A binder for this bacterial tautomerase, a cis-CaaD-like domain-containing protein, faced a site of mixed chemistry. Phenylalanine, methionine, proline and alanine lay among acidic residues, so a single surface had to accommodate both groups that shed water readily and groups that hold on to it.

The target sequence: MPMWKIYVPAGAYTKEQRKAFAESITEVYVNFADLPRFYVVVAFHELPSDTIWVGGDEANDFVRITVDHIARRMPDSDDFRDMAMQAFADAIEPHVSPRGFRWEIHIDETPLQLWWVNGIKPPPAESEAEKEWARLNAAVPYEMV

The starting binder, a 72-residue minibinder: SEPTPEERAANRRLKRRYRARIAKNGAILADLERELAADGGGDPELAELVRFYRKFFLAQVRFYEEKIAPLR

Predicted structure:
């Protein structure tokens, strides 16, 4: 469901640090929305020096994050959006701020009807089939009842 | 190991920040709960908003309480 693209300076994170960062992100969706863990995809894109620029300046201390949200739509409420964005910020900050990195995130919402996993149309949110996918942490065929 | 005076001051500021966020969001939830009660079940979008807000708020409170607990 959420597809996180995280652009980072090359060499800024070890494998263990990337794992910890991805786990912090995954925990937001599990704890706040009960998503199956495998719905959360985090892809790190390492950028060599001189390949990311902010305000016309070379930025080797910048982490840029883009997210596509599919399986759950946020309520149309600025109060909710502010709280949700703070939850994301809280998950991100430990992995960027102690390193002295600047960072920026934005989230796009996309139609859930245009999303398939392993050739399977995902079950409705909070359905029994989705709970089973969460328990198995895998997409499996299911019957619509 | 004991925190330094500077660390204690930083910890107090961080705890105040987290507690302020809890208080603000709790007040928003309380307003939403009152609105939902007054609605009488006629607005399913309001009910859904309150349900999501409550769930997120409670999860965020747990997250902040875990962050506050070790701060000296």
């Amino acid at each position: 469901m959420p597809m996180w693209k995280i652009y980072v300076p090359a060499g800024a994170y070890t494998k263990e640090q990337r794992k910890a960062f991805a786990e912090s992100i995954t925990e937001v969706y599990v704890n706040f929305a009960d998503l199956p863990r495998f719905y959360v995809v985090v892809a790190f894109h390492e950028l060599p020096s001189d390949t990311i620029w902010v305000g016309g300046d070379e930025a080797n201390d910048f982490v840029r994050i883009t997210v596509d949200h599919i399986a759950r739509r946020m309520p149309d409420s600025d109060d909710f959006r502010d709280m949700a964005m703070q939850a994301f910020a809280d998950a991100i900050e430990p992995h960027v701020s102690p390193r002295g990195f600047r960072w920026e995130i934005h989230i796009d919402e996309t139609p859930l009807q245009l999303w398939w996993v392993n050739g399977i149309k995902p079950p409705p949110a909070e359905s029994e089939a989705e709970k089973e996918w969460a328990r198995l942490n895998a997409a499996v065929p299911y019957e619509m009842v | 190991s004991e925190p330094t005076p500077e660390e204690r001051a930083a910890n107090r500021r961080l705890k105040r920040r987290y507690r302020a966020r809890i208080a603000k969001n709790g007040a928003i939830l309380a307003d939403l709960e009152r609105e939902l009660a007054a609605d009488g079940g006629g607005d399913p979008e309001l009910a859904e908003l309150v349900r999501f807000y409550r769930k997120f708020f409670l999860a965020q409170v747990r997250f902040y309480e875990e962050k506050i607990a070790p701060l000296r």

Nothing here was measured: the structures were predicted, and every effect on binding was a computational judgment of the modelled interface.

At the outset, the binder's first helix placed Arg21, Asn25 and Ile28 along the target helix bearing Asp79, Met83 and Asp90. Its second helix, from Leu49 to Tyr64, supplied the remaining contacts. Each mutant was made from, and compared with, the best design so far, called the template. Mutations always refer to the binder.

## Mutant 1: position 55

In mutant p.Lys55Met, predicted target binding was diminished. Lys55, on the binder's second helix, had formed a salt bridge with target Asp34, whereas methionine only grazed target Glu126. The lost charge pairing probably outweighed new contacts made elsewhere by binder Tyr18 and Phe63. The starting design remained the template.

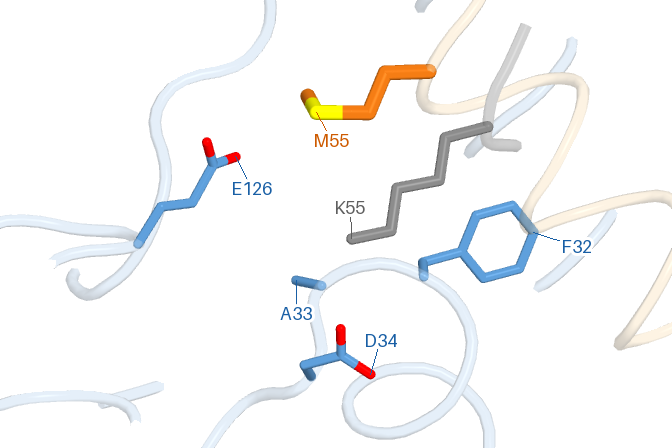
The p.Lys55Met site, with the old side chain in gray, the new one in orange, and target Phe32, Ala33, Asp34 and Glu126 in blue. In every panel, a dashed line is a polar contact in that particular model; the text follows the consensus of the predictions, so the two can differ.

## Mutant 2: position 53

For the p.Tyr53Phe variant, the interface was predicted to bind better. Both rings lay against target Asp79, Phe80 and Met83, so the contacts alone did not explain the gain. Removing the hydroxyl may have spared the cost of burying a polar group on a largely nonpolar patch. This mutant became the template.

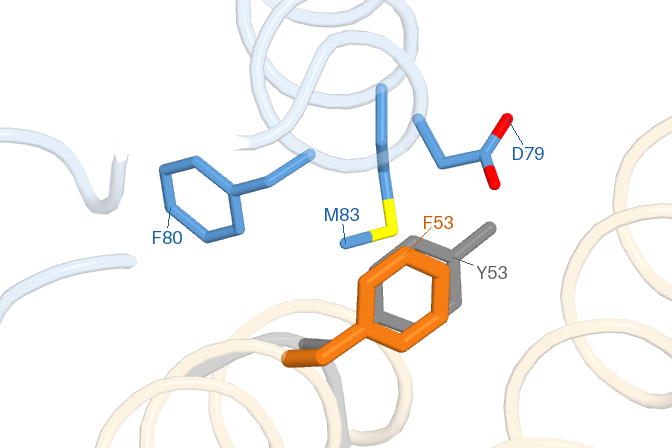
The p.Tyr53Phe mutation beside target Asp79, Phe80 and Met83.

## Mutant 3: positions 21 and 56

The p.Arg21Tyr/p.Phe56Leu mutant was expected to bind far less avidly than the template. Binder Arg21 had paired with target Asp90, and binder Phe56 had nestled among target Phe32, Phe80, Met83 and Ala84. The mutant could not be placed reliably on the target, leaving it unclear whether the missing charge, the missing ring or both were responsible.

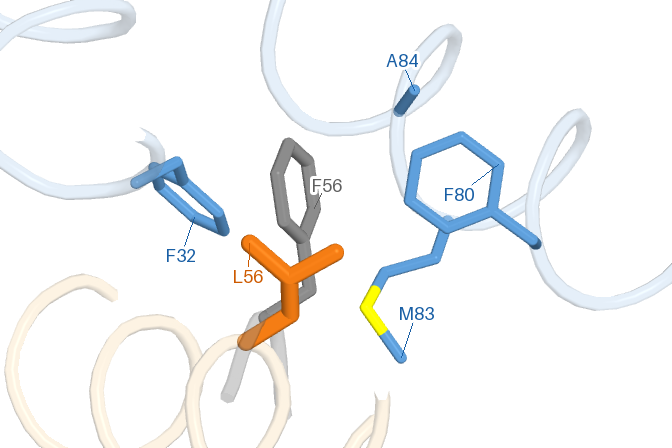
The p.Phe56Leu mutation with target Phe32, Phe80, Met83 and Ala84.

## Mutant 4: positions 21, 59 and 64

Put simply, p.Arg21Tyr/p.Ala59Val/p.Tyr64Asn made the modelled binder stick far less tightly. Its Tyr21 still met target Gln86 but formed no salt bridge with target Asp90, and the short Asn64 gave up a hydrogen bond to that same carboxylate. Binder Val59, like the alanine, touched target Phe32. The losses at target Asp90 were a plausible cause, although binder Tyr18 supplied a new hydrogen bond there.

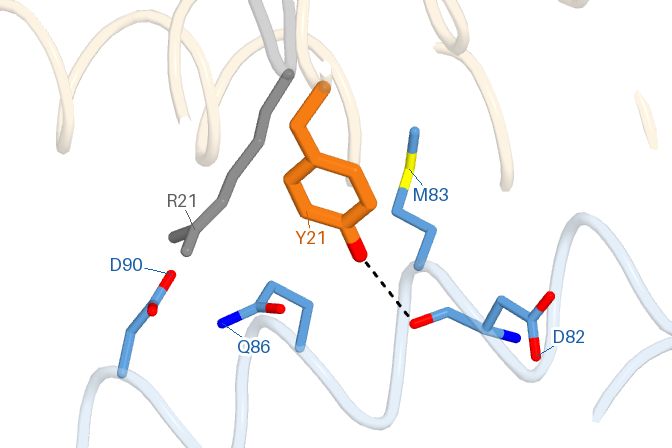
The p.Arg21Tyr mutation with target Asp82, Met83, Gln86 and Asp90.

## Mutant 5: positions 56, 60 and 63

Mutant p.Phe56Val/p.Gln60Tyr/p.Phe63Thr showed diminished binding in the prediction. Binder Val56 kept the ring's partners except target Ala84. Binder Tyr60 added target Met83 to the existing contact with target Phe32, and binder position 63 switched from target Asp90 to Phe32. Aromatic bulk had been redistributed along the second helix, but this mutant alone could not show which change was costly.

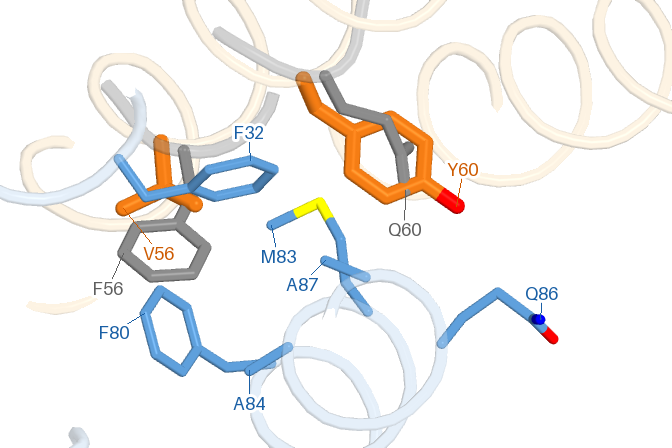
The p.Phe56Val/p.Gln60Tyr mutations with target Phe32, Phe80, Met83, Ala84, Gln86 and Ala87.

## Mutant 6: positions 21, 25 and 28

For the p.Arg21Lys/p.Asn25Lys/p.Ile28Gln variant, the computed interface bound far worse. The original first-helix residues had together touched target Asp79, Met83, Gln86 and Asp90. No trustworthy arrangement of the mutant complex emerged, so new contacts could offer no explanation. Keeping a positive charge at binder position 21 was apparently insufficient in this combination.

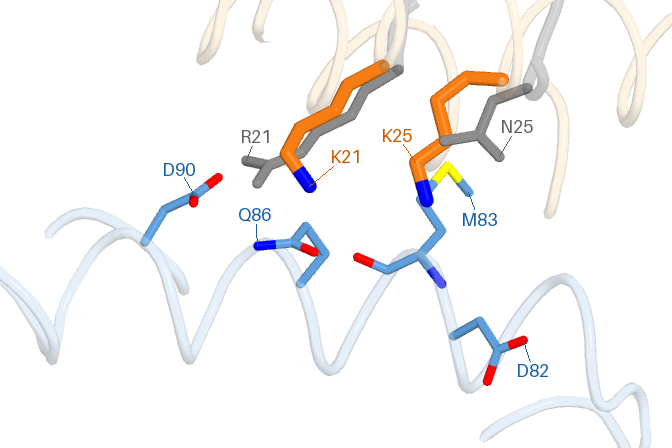
The p.Arg21Lys/p.Asn25Lys mutations, superimposed on the template's pose, with target Asp82, Met83, Gln86 and Asp90.

## Mutant 7: positions 28, 49 and 52

The p.Ile28Val/p.Leu49Glu/p.Phe52Leu mutant was expected to bind about as well as the template. Binder Val28 still reached target Asp79. Binder Glu49 left target Pro75 and only brushed Ser77, while binder Leu52 kept target Pro75 but lost Phe80. This end of the interface seemed to tolerate lighter packing, but the mutations were not carried forward.

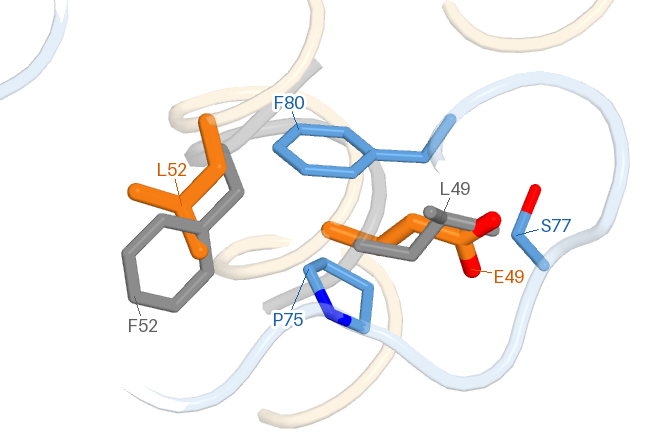
The p.Leu49Glu/p.Phe52Leu mutations beside target Pro75, Ser77 and Phe80.

## Mutant 8: position 51

In short, p.Arg51Asp was predicted to make the binder stick less tightly. Its Arg51 had formed a salt bridge with target Glu126, whereas aspartate found no lasting partner. The bridge from binder Lys55 to target Asp34 also disappeared. A carboxylate near these acidic loops may have been repelled, or may have diverted the lysine.

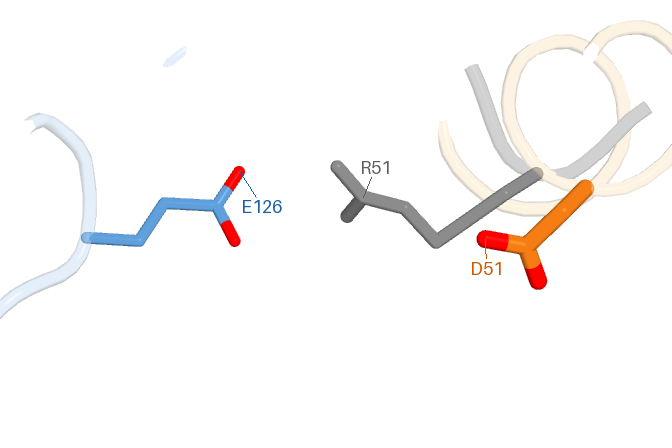
The p.Arg51Asp mutation and target Glu126.

## Mutant 9: positions 21, 49 and 51

In mutant p.Arg21Gln/p.Leu49Gln/p.Arg51Glu, predicted binding was greatly diminished. Binder Gln21 retained target Gln86 without the salt bridge to target Asp90, and binder Gln49 and Glu51 made no persistent contact. Binder Lys55 again parted from target Asp34. Although binder Arg17 took over the pairing with target Asp90, poorer charge complementarity probably contributed to the decline.

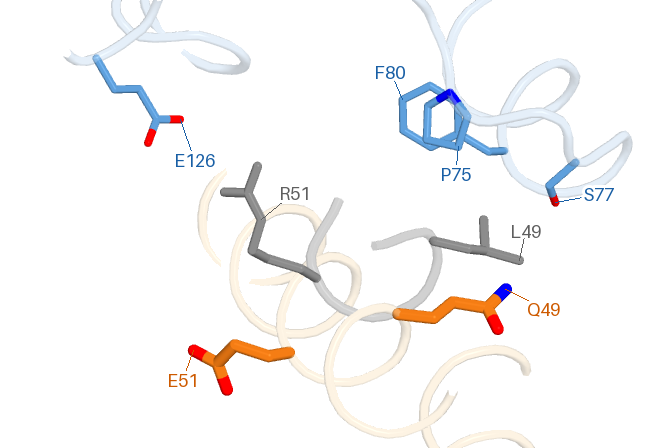
The p.Leu49Gln/p.Arg51Glu mutations with target Pro75, Ser77, Phe80 and Glu126.

## Mutant 10: position 56

For the p.Phe56Val variant, the modelled interface bound much as before. Valine lost target Ala84 but kept Phe32, Phe80 and Met83. Perhaps in compensation, binder Phe57 came against target Met83, and binder Gln60 hydrogen-bonded to that residue's backbone. The decline in mutant 5 therefore seemed to require one or both of its other mutations. The template kept Phe56.

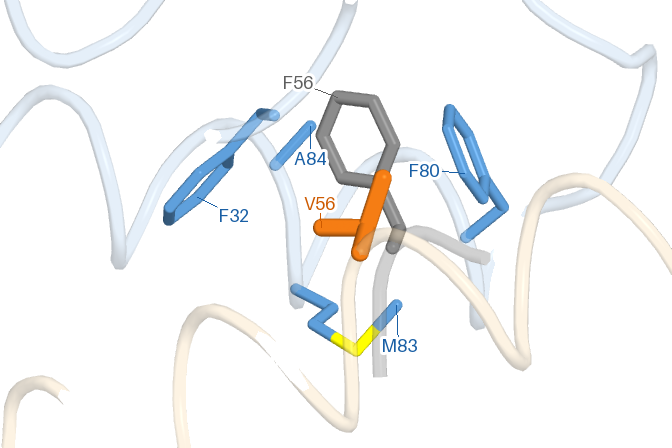
The p.Phe56Val mutation among target Phe32, Phe80, Met83 and Ala84.

## Mutant 11: positions 52 and 63

The p.Phe52Gln/p.Phe63Gln mutant was expected to bind more avidly than the template. Binder Gln52 preserved the ring's contacts with target Pro75 and Phe80, while position 63 of the binder moved from target Asp90 to Phe32. Binder Phe56 lost touch with target Ala84. Withdrawing a nonpolar ring from a carboxylate may have helped, though neither mutation was tested alone. Both joined Phe53 in the template.

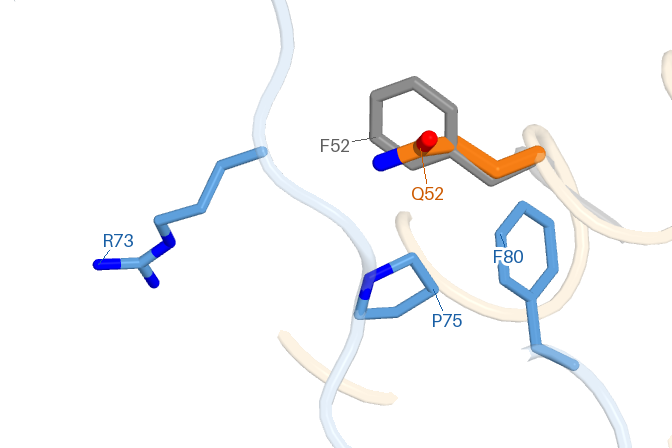
The p.Phe52Gln mutation with target Arg73, Pro75 and Phe80.

## Mutant 12: positions 35, 60 and 63

Put simply, p.Glu35Arg/p.Gln60Leu/p.Gln63Ile made the modelled binder stick more tightly. Both glutamines had touched target Phe32; leucine now also reached target Met83, and isoleucine target Asn31. Binder Phe56 gained target Ala84 and Ala87, and binder Phe57 met target Met83, suggesting a more continuous hydrophobic surface. Position 35, on the binder's first helix, had no stable contact before or after, although a positive charge might suit an acidic site from a distance. The effects could not be separated, and all three mutations entered the template.

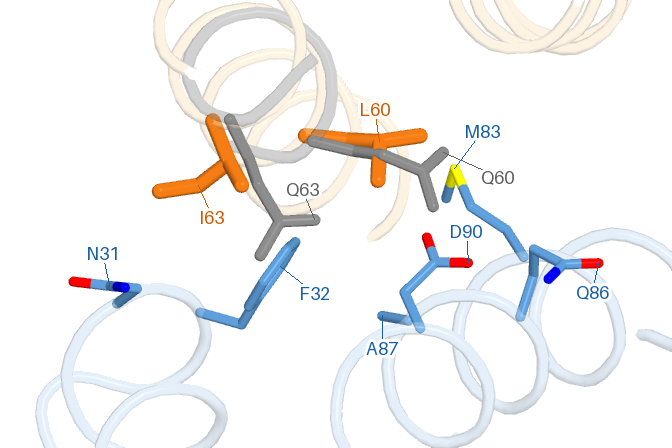
The p.Gln60Leu/p.Gln63Ile mutations with target Asn31, Phe32, Met83, Gln86, Ala87 and Asp90.

## Mutant 13: position 53

In mutant p.Phe53Lys, computed binding was sharply diminished. Lysine stayed against target Phe80 and Met83, but lost the ring's contact with target Asp79 despite their opposite charges. Binder Phe57 also left target Met83. The likely penalty was an unpaired charge on a nonpolar patch.

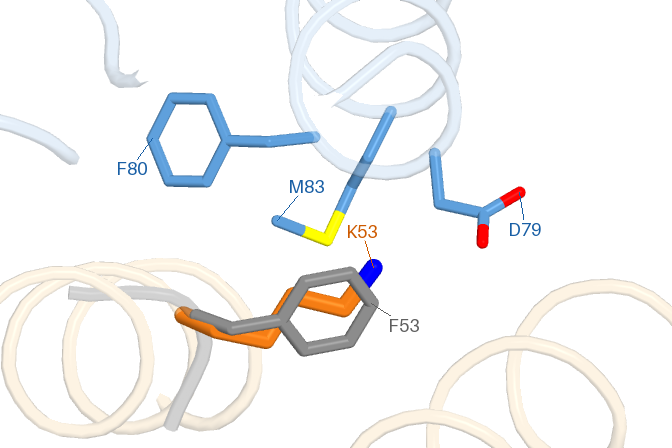
The p.Phe53Lys mutation beside target Asp79, Phe80 and Met83.

## Mutant 14: positions 53 and 56

For the p.Phe53Leu/p.Phe56Tyr variant, the interface was predicted to bind far worse. The binder shifted on the target: both new side chains left target Met83 and met Pro75. The salt bridges from binder Arg51 to target Glu126 and from binder Lys55 to target Asp34 broke. These seemingly conservative changes suggested that shape mattered here as well as hydrophobicity, though their separate effects were unknown.

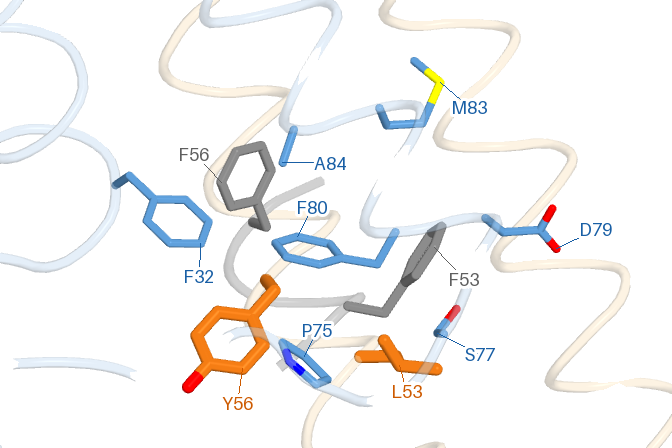
The p.Phe53Leu/p.Phe56Tyr mutations with target Phe32, Pro75, Ser77, Asp79, Phe80, Met83 and Ala84.

## Mutant 15: positions 56, 59 and 63

The p.Phe56Arg/p.Ala59Lys/p.Ile63Val mutant was expected to bind far less avidly than the template. Binder Arg56 lost target Ala84 and Ala87, and binder Val63 lost target Asn31. Binder Lys59 gained a salt bridge to target Asp34, but binder Arg51 released target Glu126. Placing a guanidinium group among target Phe32, Phe80 and Met83 plausibly cost more than the new pairing returned.

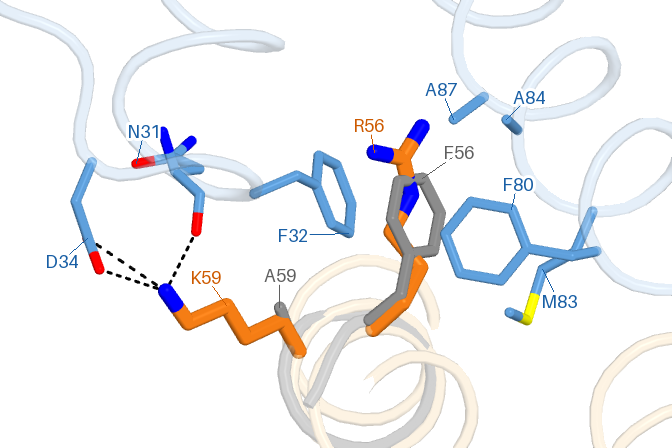
The p.Phe56Arg/p.Ala59Lys mutations with target Asn31, Phe32, Asp34, Phe80, Met83, Ala84 and Ala87.

## Mutant 16: position 51

With p.Arg51Thr, the binder was predicted to stick about as tightly as before. The salt bridge to target Glu126 vanished, and threonine made no regular contact. The bridge may have been dispensable because Lys55 of this template also paired with target Glu126. Mutant 8 might thus have suffered mainly from its added negative charge, although the templates differed. Binder Arg51 was retained.

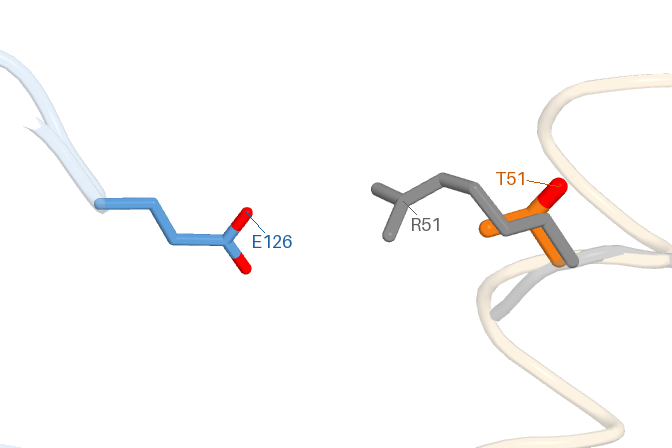
The p.Arg51Thr mutation and target Glu126.

## Mutant 17: positions 56 and 60

Mutant p.Phe56Asn/p.Leu60Phe showed greatly diminished binding in the prediction. Binder Asn56 no longer reached target Ala84 or Ala87, while binder Phe60 extended to target Gln86 and Ala87. Binder Arg17 and Tyr18 engaged target Asp90, but binder Lys55, Phe57 and Ile63 all lost contacts. A ring one helical turn away apparently could not make up for a small polar amide in the hydrophobic center.

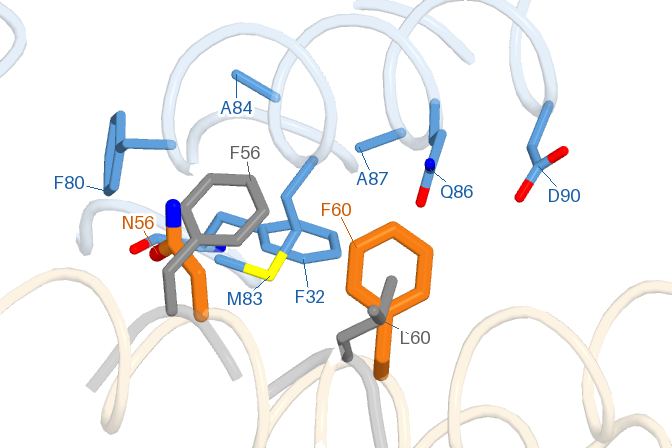
The p.Phe56Asn/p.Leu60Phe mutations with target Phe32, Phe80, Met83, Ala84, Gln86, Ala87 and Asp90.

## Mutant 18: position 56

For the p.Phe56Val variant of the current template, the modelled interface bound far worse. Valine fell short of target Ala84 and Ala87, binder Phe57 lost target Met83, and binder Leu60 lost target Phe32 and Met83. The same mutation had been tolerated in mutant 10, where binder Gln60 offered a side-chain hydrogen bond that leucine cannot make. The newer hydrophobic cluster appeared to depend on the ring for its organization.

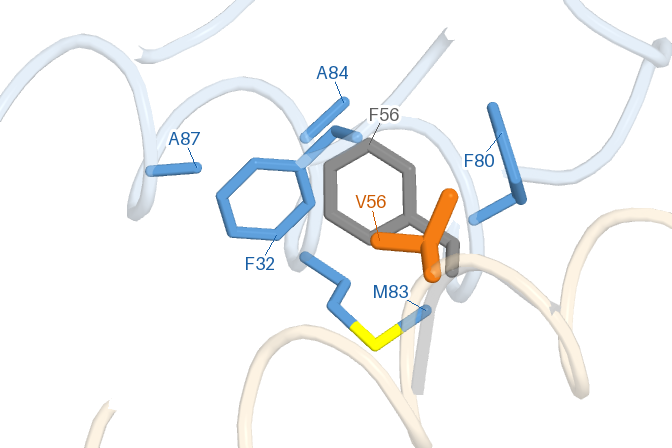
The p.Phe56Val mutation among target Phe32, Phe80, Met83, Ala84 and Ala87.

## The resulting design

The best design was mutant 12, which differed from the start by p.Glu35Arg/p.Phe52Gln/p.Tyr53Phe/p.Gln60Leu/p.Phe63Ile. It was predicted to bind far better than the starting binder, and its interface was modelled with confidence.

Its sequence: SEPTPEERAANRRLKRRYRARIAKNGAILADLERRLAADGGGDPELAELVRQFRKFFLALVRIYEEKIAPLR

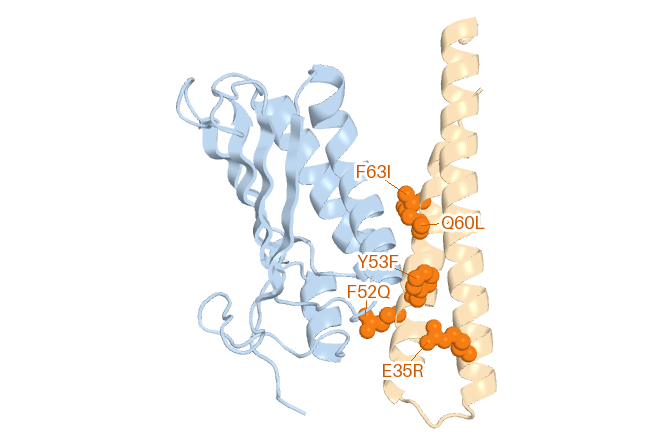
The whole final complex, with the target in pale blue, the binder in pale orange, and side chains that differ from the start as orange spheres.

The predictions favored a nonpolar center on the binder's second helix, with phenylalanine at positions 53 and 56 together covering target Phe32, Phe80, Met83, Ala84 and Ala87. Binder Leu60 and Ile63, introduced together, extended that surface, alongside Phe57 and Ala59. Aromatic rings were unnecessary at binder positions 52 and 63.

Around this center, the favored designs kept partners for the target's acids: binder Arg21 and Tyr64 for target Asp90, though neither was tested alone, and a positive side chain at binder position 55 for target Asp34 and Glu126. Binder position 51 accepted arginine or neutral threonine.

The predictions argued against an acid at binder position 51, a hydroxyl or charge at 53, and combinations that stripped the contacts of the first helix or put a polar side chain at 56. Once leucine and isoleucine occupied binder positions 60 and 63, they also argued against shrinking Phe56.